The surface this binder has to cover is mostly greasy, but not entirely. Isoleucines, valines and leucines sit beside P53 and F54, and the target's chain end (G185 to I188) runs along one edge. Scattered around them are charges, such as D37 and K33, and stretches of exposed backbone that want hydrogen bonds. A good binder must bury the grease without leaving the polar groups stranded.

The target is RNase P subunit p30 from Caldivirga, possibly just one domain of it. RNase P is the enzyme that trims the leader from precursor tRNAs. Every structure and outcome here is computed; nothing has been tested at the bench.

Target sequence: MFIETHLVTSDEHVLRSLLRLNYIAVVSLARIKDAGDDLLILRKIRGLRRRIPFTVTFIEGNNRYMLNKYITNDNIDVITILPGPEYPSRRQLSIIEDEGKYIELVALPFVRRGLIGDLSKVALDIMDYSTKAVLTIGVESINDVKNPIDLVNLMTLLTGDKGYWIKAIKDNPISLIVDSIYKSGVCI

The binder is a 63-residue miniprotein. Each mutant is compared with the template, meaning the best design so far, which at first is this one.

Starting binder: MSEEEIEKLLKKFEAGYFAIMREDEVEELEKIYSGFKSKDLVVIKLAEGLYLVFFRDNRRRYR

Modelled complex:
Amino acid sequence: MFIETHLVTSDEHVLRSLLRLNYIAVVSLARIKDAGDDLLILRKIRGLRRRIPFTVTFIEGNNRYMLNKYITNDNIDVITILPGPEYPSRRQLSIIEDEGKYIELVALPFVRRGLIGDLSKVALDIMDYSTKAVLTIGVESINDVKNPIDLVNLMTLLTGDKGYWIKAIKDNPISLIVDSIYKSGVCI
Amino acid sequence: MSEEEIEKLLKKFEAGYFAIMREDEVEELEKIYSGFKSKDLVVIKLAEGLYLVFFRDNRRRYR
Repeated sequence: MFIETHLVTSDEHVLRSLLRLNYIAVVSLARIKDAGDDLLILRKIRGLRRRIPFTVTFIEGNNRYMLNKYITNDNIDVITILPGPEYPSRRQLSIIEDEGKYIELVALPFVRRGLIGDLSKVALDIMDYSTKAVLTIGVESINDVKNPIDLVNLMTLLTGDKGYWIKAIKDNPISLIVDSIYKSGVCI
Repeated sequence: MSEEEIEKLLKKFEAGYFAIMREDEVEELEKIYSGFKSKDLVVIKLAEGLYLVFFRDNRRRYR
């Protein structure tokens, strides 16, 4: 059972393909009007928006100044790591862990741009500081839909730790969803 | 869970709340709810022994 935590499209063919691969939930930047009952849909919302049910809030970790402004904000669930000019410092990663926030590594943008060095470096730093890493594809189109075990194999090659990244595609995405639902104030 | 507790829970679901439930709680809820039949109850397994339960219309309410 898998979760895509950075879905960039509302394409129904993508959603059906994810279901065929045993995905049970998506956290979507795109508005999804109808997904049936078999797939749990949450919205992915940037920034300090008011908590509402079925919403995961995030900020990007590629700007250290902006990260400092939001790193302690209780309304932010996730620090999302995408390719950028910089990545969280080790001090910032320590604060993120202390604040109980998730660190989400979105793999496809790194791979598509050939940024394997960046991916390796940030992944090793995350492993040193975070118990709440989330690994996701960042699905944009039907051709991006894959079994997330392929990401674990890549991350094992880059970092040498399979178990950490298995937790990052299975256990931690579930915990993120559950925590977000509890924080919404409408979970009993 | 008693039938009274389940009725209280179902009223919360009607009001738009969700629950995270254990497998034995889901089994008991489903026995009693099938006898009342009303709205579509959605049960999503999140992990071993961990279930998200709500009425299907709750997604529309919060979207």

### F13M + Y17Q

On the binder, Y17 sits in a loop against the target's V186 and I188. F13, on helix 1, has no steady partner. Before I put F13M + Y17Q on the order sheet, tell me: does it hurt binding to the target?

Prediction: Yes, binding is expected to suffer, and the template stays. The model can't settle on a reliable placement for the mutant. A likely reason is that glutamine swaps an aromatic ring for a polar chain beside two greasy residues, though F13M changed too.

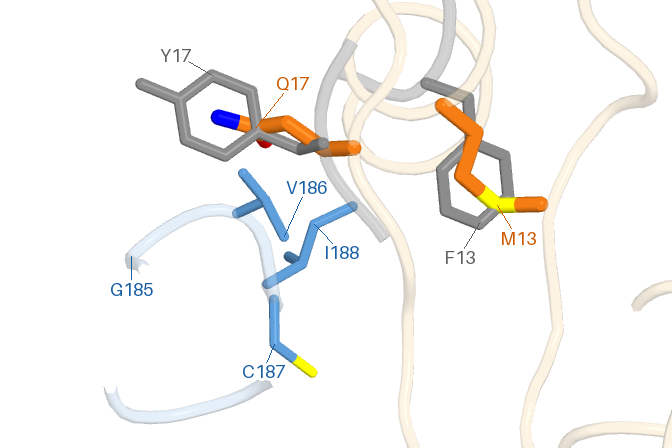
F13M and Y17Q on the binder, near the target's V186, C187 and I188. Dashes in these pictures mark polar contacts in a single prediction; the description keeps to bonds found in a majority of the models.

### K12E + K45M

The binder's K12, on helix 1, rests its chain on the target's I188. K45, on strand 2, lies against M1. Does the K12E + K45M variant lose affinity for the target?

Prediction: Yes, affinity is expected to drop, and the template is unchanged. No trustworthy pose emerges, so there are no new contacts to read. Both mutations remove a positive charge, which may matter, but the contacts don't show how.

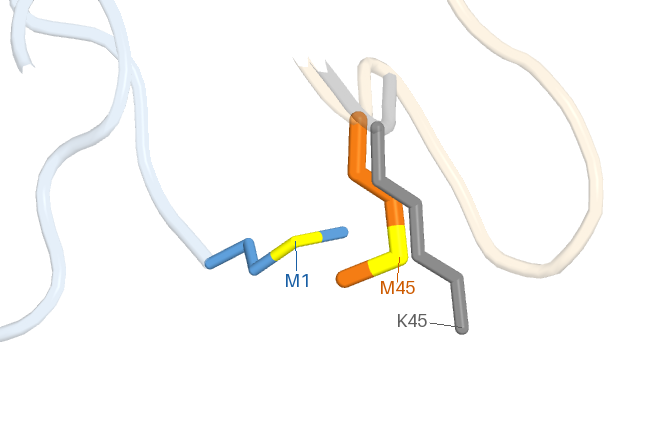
K45M on the binder, beside the target's M1.

### K12Y + F13R

This mutant returns to the same stretch of helix 1: K12 touches the target's I188, and F13 has no lasting contact. Explain whether K12Y + F13R gains or loses affinity compared with the template.

Prediction: It loses affinity, by the model's reckoning, and is not carried forward. The binding pose is again uncertain. Neither the old contacts nor the chemistry gives a clear reason, and the two mutations can't be separated.

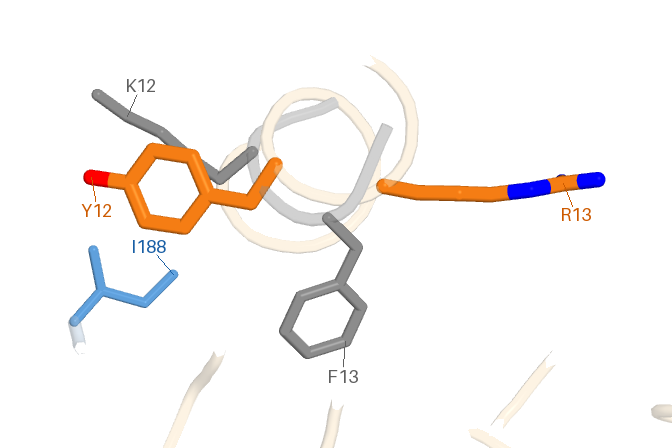
K12Y and F13R on the binder, laid onto the earlier design's pose, near the target's I188.

### I44K + L46R

Both residues are on the binder's strand 2. I44 packs against the target's L40, while L46 only grazes M1, I24, I174 and V178. Is it a mistake to order I44K + L46R, or does binding hold up?

Prediction: Binding is expected to suffer, so the template stays. The model finds no dependable pose. The probable cause is charge: two greasy side chains become positive ones facing a largely greasy surface.

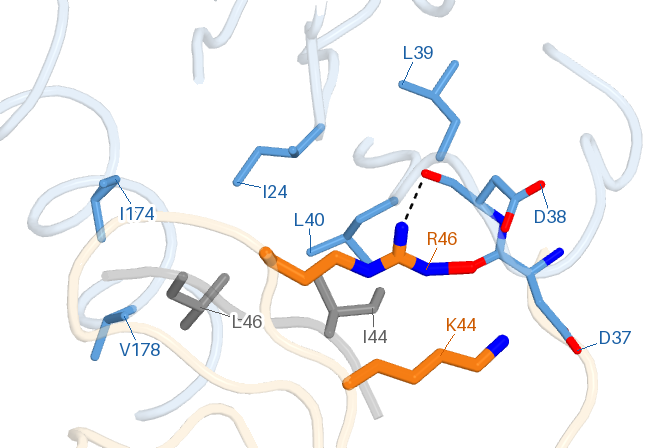
I44K and L46R on the binder, near the target's I24, L39, L40, I174 and V178.

### F18I + R59Y

The binder's F18, in a loop, covers the target's P53, F54 and V186, and its backbone hydrogen-bonds with V186 and I188. R59, on helix 4, forms a salt bridge with D37 and hydrogen bonds to the backbone of G36 and L39. Does the F18I + R59Y variant lose affinity?

Prediction: No, it is expected to gain affinity, and it becomes the new template. I18 keeps the backbone hydrogen bonds and the contacts with F54 and V186, but gives up P53. Y59 now packs against L40 and F54 and hydrogen-bonds to the backbone of I41. Tyrosine plausibly suits this spot because it pairs a ring with a polar hydroxyl. K45 loses M1, and the mutations' shares of the gain are unknown.

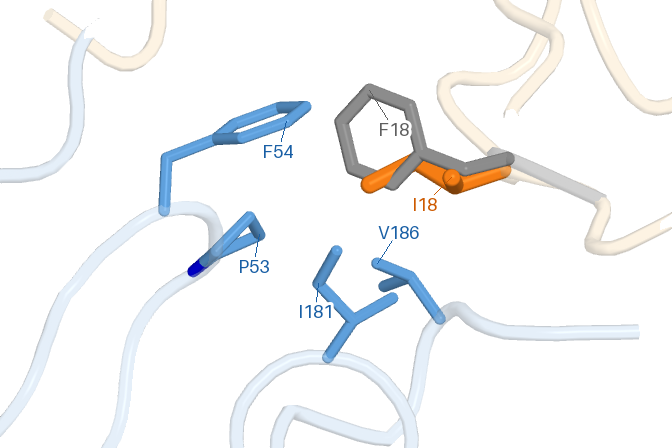
F18I on the binder, near the target's P53, F54, I181 and V186.

### G16A + I20V

G16, in a binder loop, just brushes the target's V186. I20, on strand 1, packs into V178, Y182 and C187. Explain whether G16A + I20V gains or loses affinity compared with the template.

Prediction: It loses affinity, and by a large predicted margin; the template stays. The pose is no longer reliable. Valine is a little smaller than isoleucine and may fill the space less well, but that alone seems a thin explanation for so big a drop.

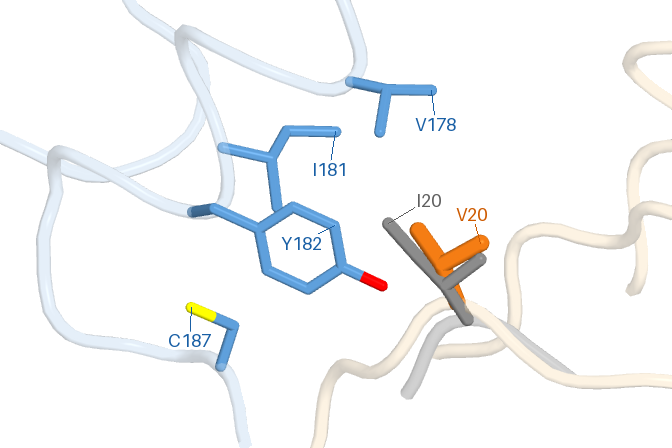
I20V on the binder, near the target's V178, I181, Y182 and C187.

### L9S + A19P

The binder's L9, on helix 1, and A19, on strand 1, both lie against the target's I188. Before L9S + A19P goes on the order sheet: does it hurt binding?

Prediction: Yes, badly, according to the model, and the template is kept. No confident placement survives. Serine is smaller and more polar than leucine, so it should make a poorer partner for I188. Proline may add trouble of its own in a strand.

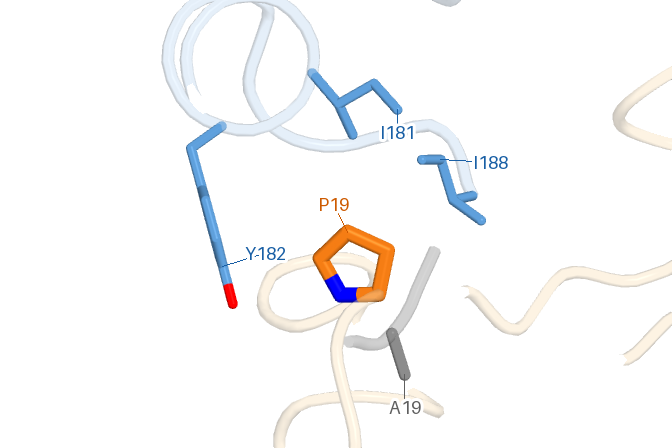
A19P on the binder, near the target's I181, Y182 and I188.

### F54L + R56L

Both chains have a residue called F54. The binder's F54, on strand 3, stacks against the target's F54, and the binder's R56, on helix 4, holds D37 in a salt bridge. Does the F54L + R56L variant lose affinity?

Prediction: Yes, a large loss is computed, and the template stands. The pose falls apart in the model. Leucine can't form a salt bridge, so D37 probably loses its charged partner; what F54L contributes is unclear.

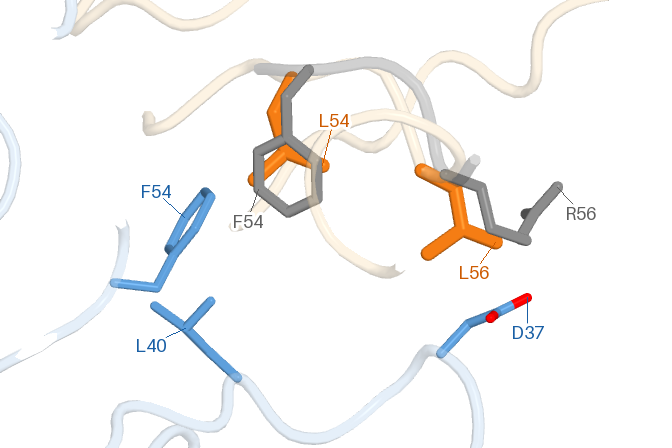
F54L and R56L on the binder, near the target's D37, L40 and F54.

### R56E + Y59V

Here R56, still paired with the target's D37, changes along with Y59, which packs on L40 and F54 and hydrogen-bonds to the backbone of I41. Does R56E + Y59V gain or lose affinity compared with the template?

Prediction: It loses affinity, with a steep modelled decline, and is dropped. No steady arrangement is found. Glutamate would set a negative charge near the negative D37, so repulsion is a reasonable suspect.

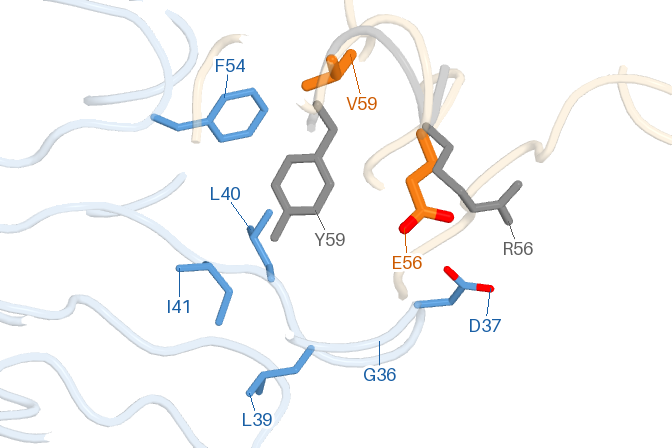
R56E and Y59V on the binder, near the target's D37, L39, L40, I41 and F54.

### I44F + L52V

The binder's I44, on strand 2, touches the target's L40. L52, on strand 3, touches L40 and I181. Before I order I44F + L52V, tell me: does it hurt binding?

Prediction: No, it is expected to help a great deal, and it becomes the new template. F44 now reaches I24, L39 and L40, while V52 keeps I181 and gives up L40. Elsewhere, I18 regains P53, I20 adds I181 and L46 settles on I174. The larger ring likely covers more greasy surface, though L52V may share the credit.

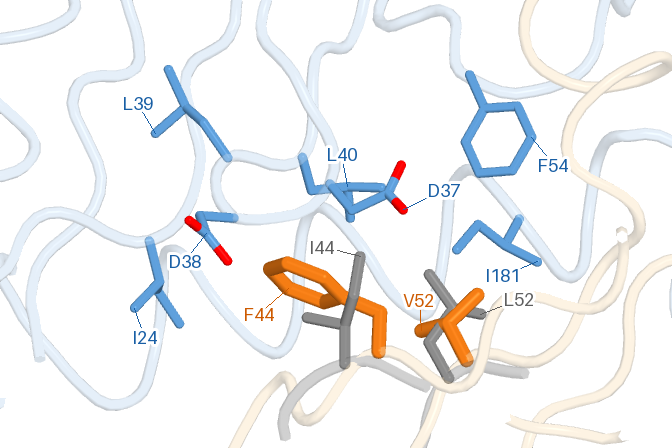
I44F and L52V on the binder, near the target's I24, L39, L40, F54 and I181.

### L50A + F54K

On strand 3 of the binder, L50 skims the target's I174 and V178, and F54 packs on L40 and F54. Does the L50A + F54K variant lose affinity?

Prediction: Yes, heavily, by the model's estimate; the template holds. K54 has no steady partner, and A50 only grazes V178. F44 shifts from I24 toward D37 and D38, and contacts from I18 and A19 disappear. A charged lysine is probably a poor substitute for a ring against greasy neighbors.

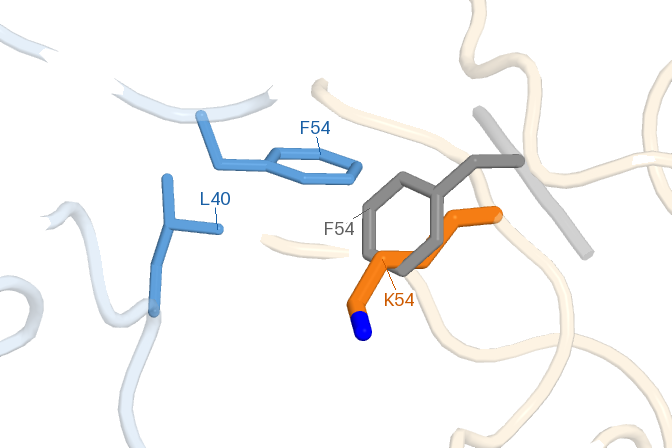
F54K on the binder, near the target's L40 and F54.

### R56H + Y59F

The same helix 4 pair changes again: R56 bridges to the target's D37, and Y59 packs on L40 and F54 while hydrogen-bonding to I41's backbone. Explain whether R56H + Y59F gains or loses affinity.

Prediction: It loses affinity, with a large predicted drop, and the template remains. H56 merely brushes D37. F59 packs on P53 and F54, but the hydrogen bond is gone. Each mutation weakens or removes a polar interaction, which likely explains part of the loss.

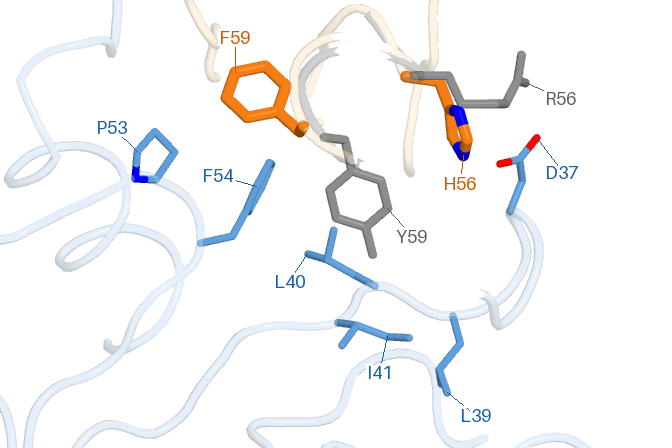
R56H and Y59F on the binder, near the target's D37, L40, I41, P53 and F54.

### F44Y + A47L

On the binder's strand 2, F44 covers the target's I24, L39 and L40, and A47 rests on I174. Would ordering F44Y + A47L hurt binding?

Prediction: Yes, by a wide computed margin, so the template stays. Y44 keeps I24 and L40 and even gains a hydrogen bond to I24's backbone, but it loses L39. L47 still touches I174, while L46 no longer does. These modest changes don't explain a loss this large.

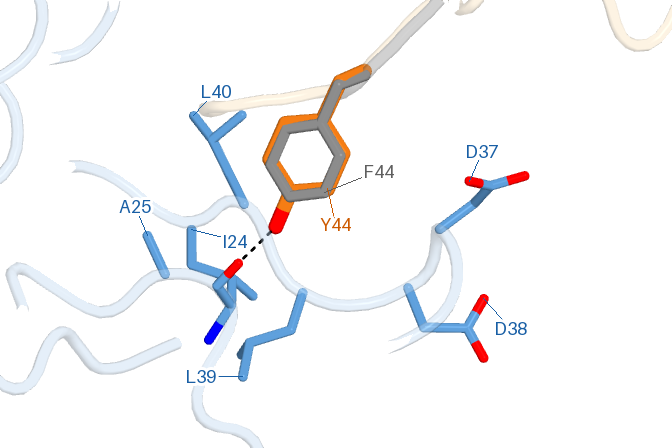
F44Y on the binder, near the target's I24, D37, L39 and L40.

### A19K + Y62K

The binder's A19 sits on the target's I188, and Y62, on helix 4, packs on P53 and F54. Does the A19K + Y62K variant lose affinity?

Prediction: Yes, a large loss is expected, and the mutant is set aside. K19 still touches I188, but K62 finds no steady partner. L9 loses I188, I20 loses C187, and R63 loses its hydrogen bond to K33's backbone. Replacing an aromatic ring with a charged chain next to P53 and F54 is a likely contributor.

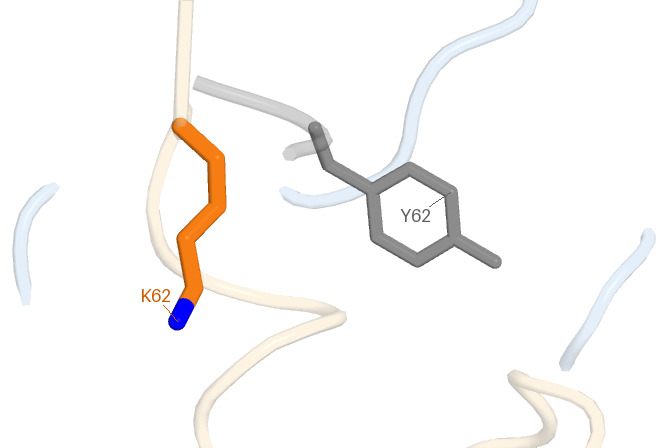
Y62K on the binder, with the old binder laid onto the new pose; no target residue is close enough to be drawn.

### F54V + R63Q

The binder's F54 packs on the target's L40 and F54. R63, in the end loop, touches I41 and hydrogen-bonds to K33's backbone. Does F54V + R63Q gain or lose affinity compared with the template?

Prediction: It gains affinity, according to the model, and becomes the new template. V54 only skims the target's F54. Q63 hydrogen-bonds through its own backbone to R31, and through its side chain to the backbone of I41. V42 and F44 now meet D37, and K45 meets M1, though F44 leaves I24. Removing a positive charge near R31 and K33 may ease repulsion, but F54V's part is unresolved.

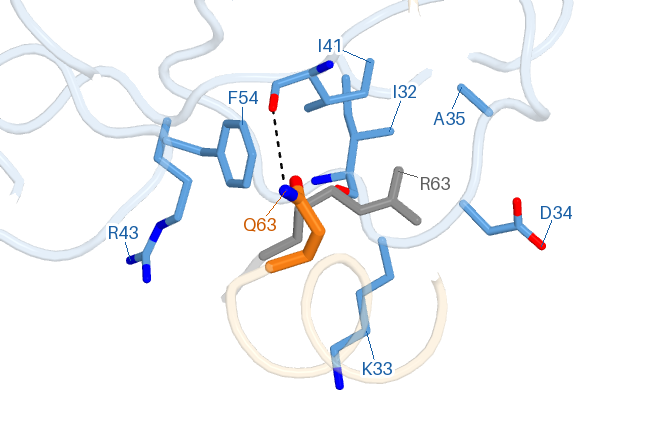
R63Q on the binder, near the target's I32, K33, D34, I41 and R43.

### V42N + Y59L

The binder's V42, on strand 2, lies against the target's D37, and Y59 keeps its contacts with L40, F54 and the backbone of I41. Before V42N + Y59L goes on the order sheet: does it hurt binding?

Prediction: Yes, severely, in the model's view, and the template is kept. N42 barely reaches D37. L59 holds on to F54 but loses L40 and the hydrogen bond to I41. Leucine has no hydroxyl to make that bond, which probably matters.

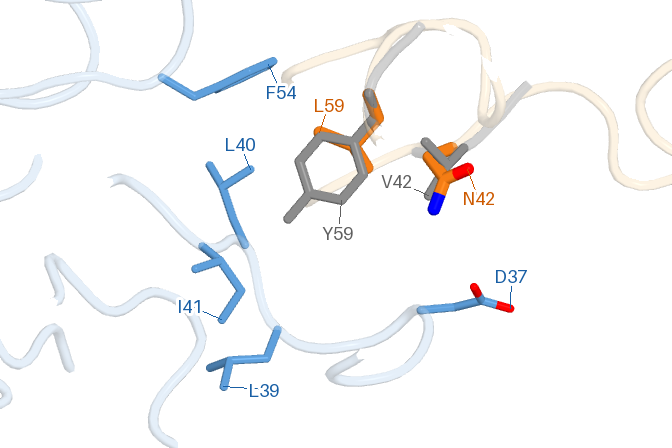
V42N and Y59L on the binder, near the target's D37, L40, I41 and F54.

### The design that comes out on top

The best design is the F54V + R63Q mutant, which also carries F18I, R59Y, I44F and L52V. It is predicted to bind far better than the starting binder.

Final binder: MSEEEIEKLLKKFEAGYIAIMREDEVEELEKIYSGFKSKDLVVFKLAEGLYVVVFRDNYRRYQ

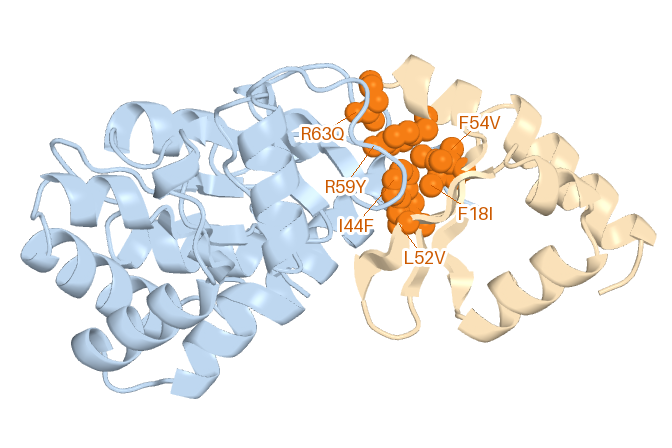
The whole final complex, with the target in pale blue, the binder in pale orange, and the side chains that differ from the start as orange spheres.

### What this target wants from a binder

The predictions favor a greasy surface with a few well-placed polar groups. Around the target's I188 and V186, they favor keeping L9, K12, Y17 and A19, with I18 supplying backbone hydrogen bonds; I20 fills the neighboring space by V178, I181 and Y182. Every change tried at 9, 12, 17, 19 or 20 lost, though always alongside a second mutation.

Position 44 wants a large greasy ring: phenylalanine came with a big gain, while lysine and tyrosine came with losses. Position 59 wants tyrosine, since valine, phenylalanine and leucine all appeared in losing mutants. Position 56 wants arginine opposite D37; leucine, glutamate and histidine all fared badly. Y62 is worth keeping against P53 and F54.

Position 54 is less clear. Valine was in a winner, and leucine and lysine were in losers, but their partners changed too. Glutamine at 63 looks suitable on similar, shared evidence.

What to avoid, on these predictions, is placing charge against the greasy patches, removing D37's positive partner, or trading away Y59's hydroxyl. Because mutations came in pairs, these are leanings to test one at a time.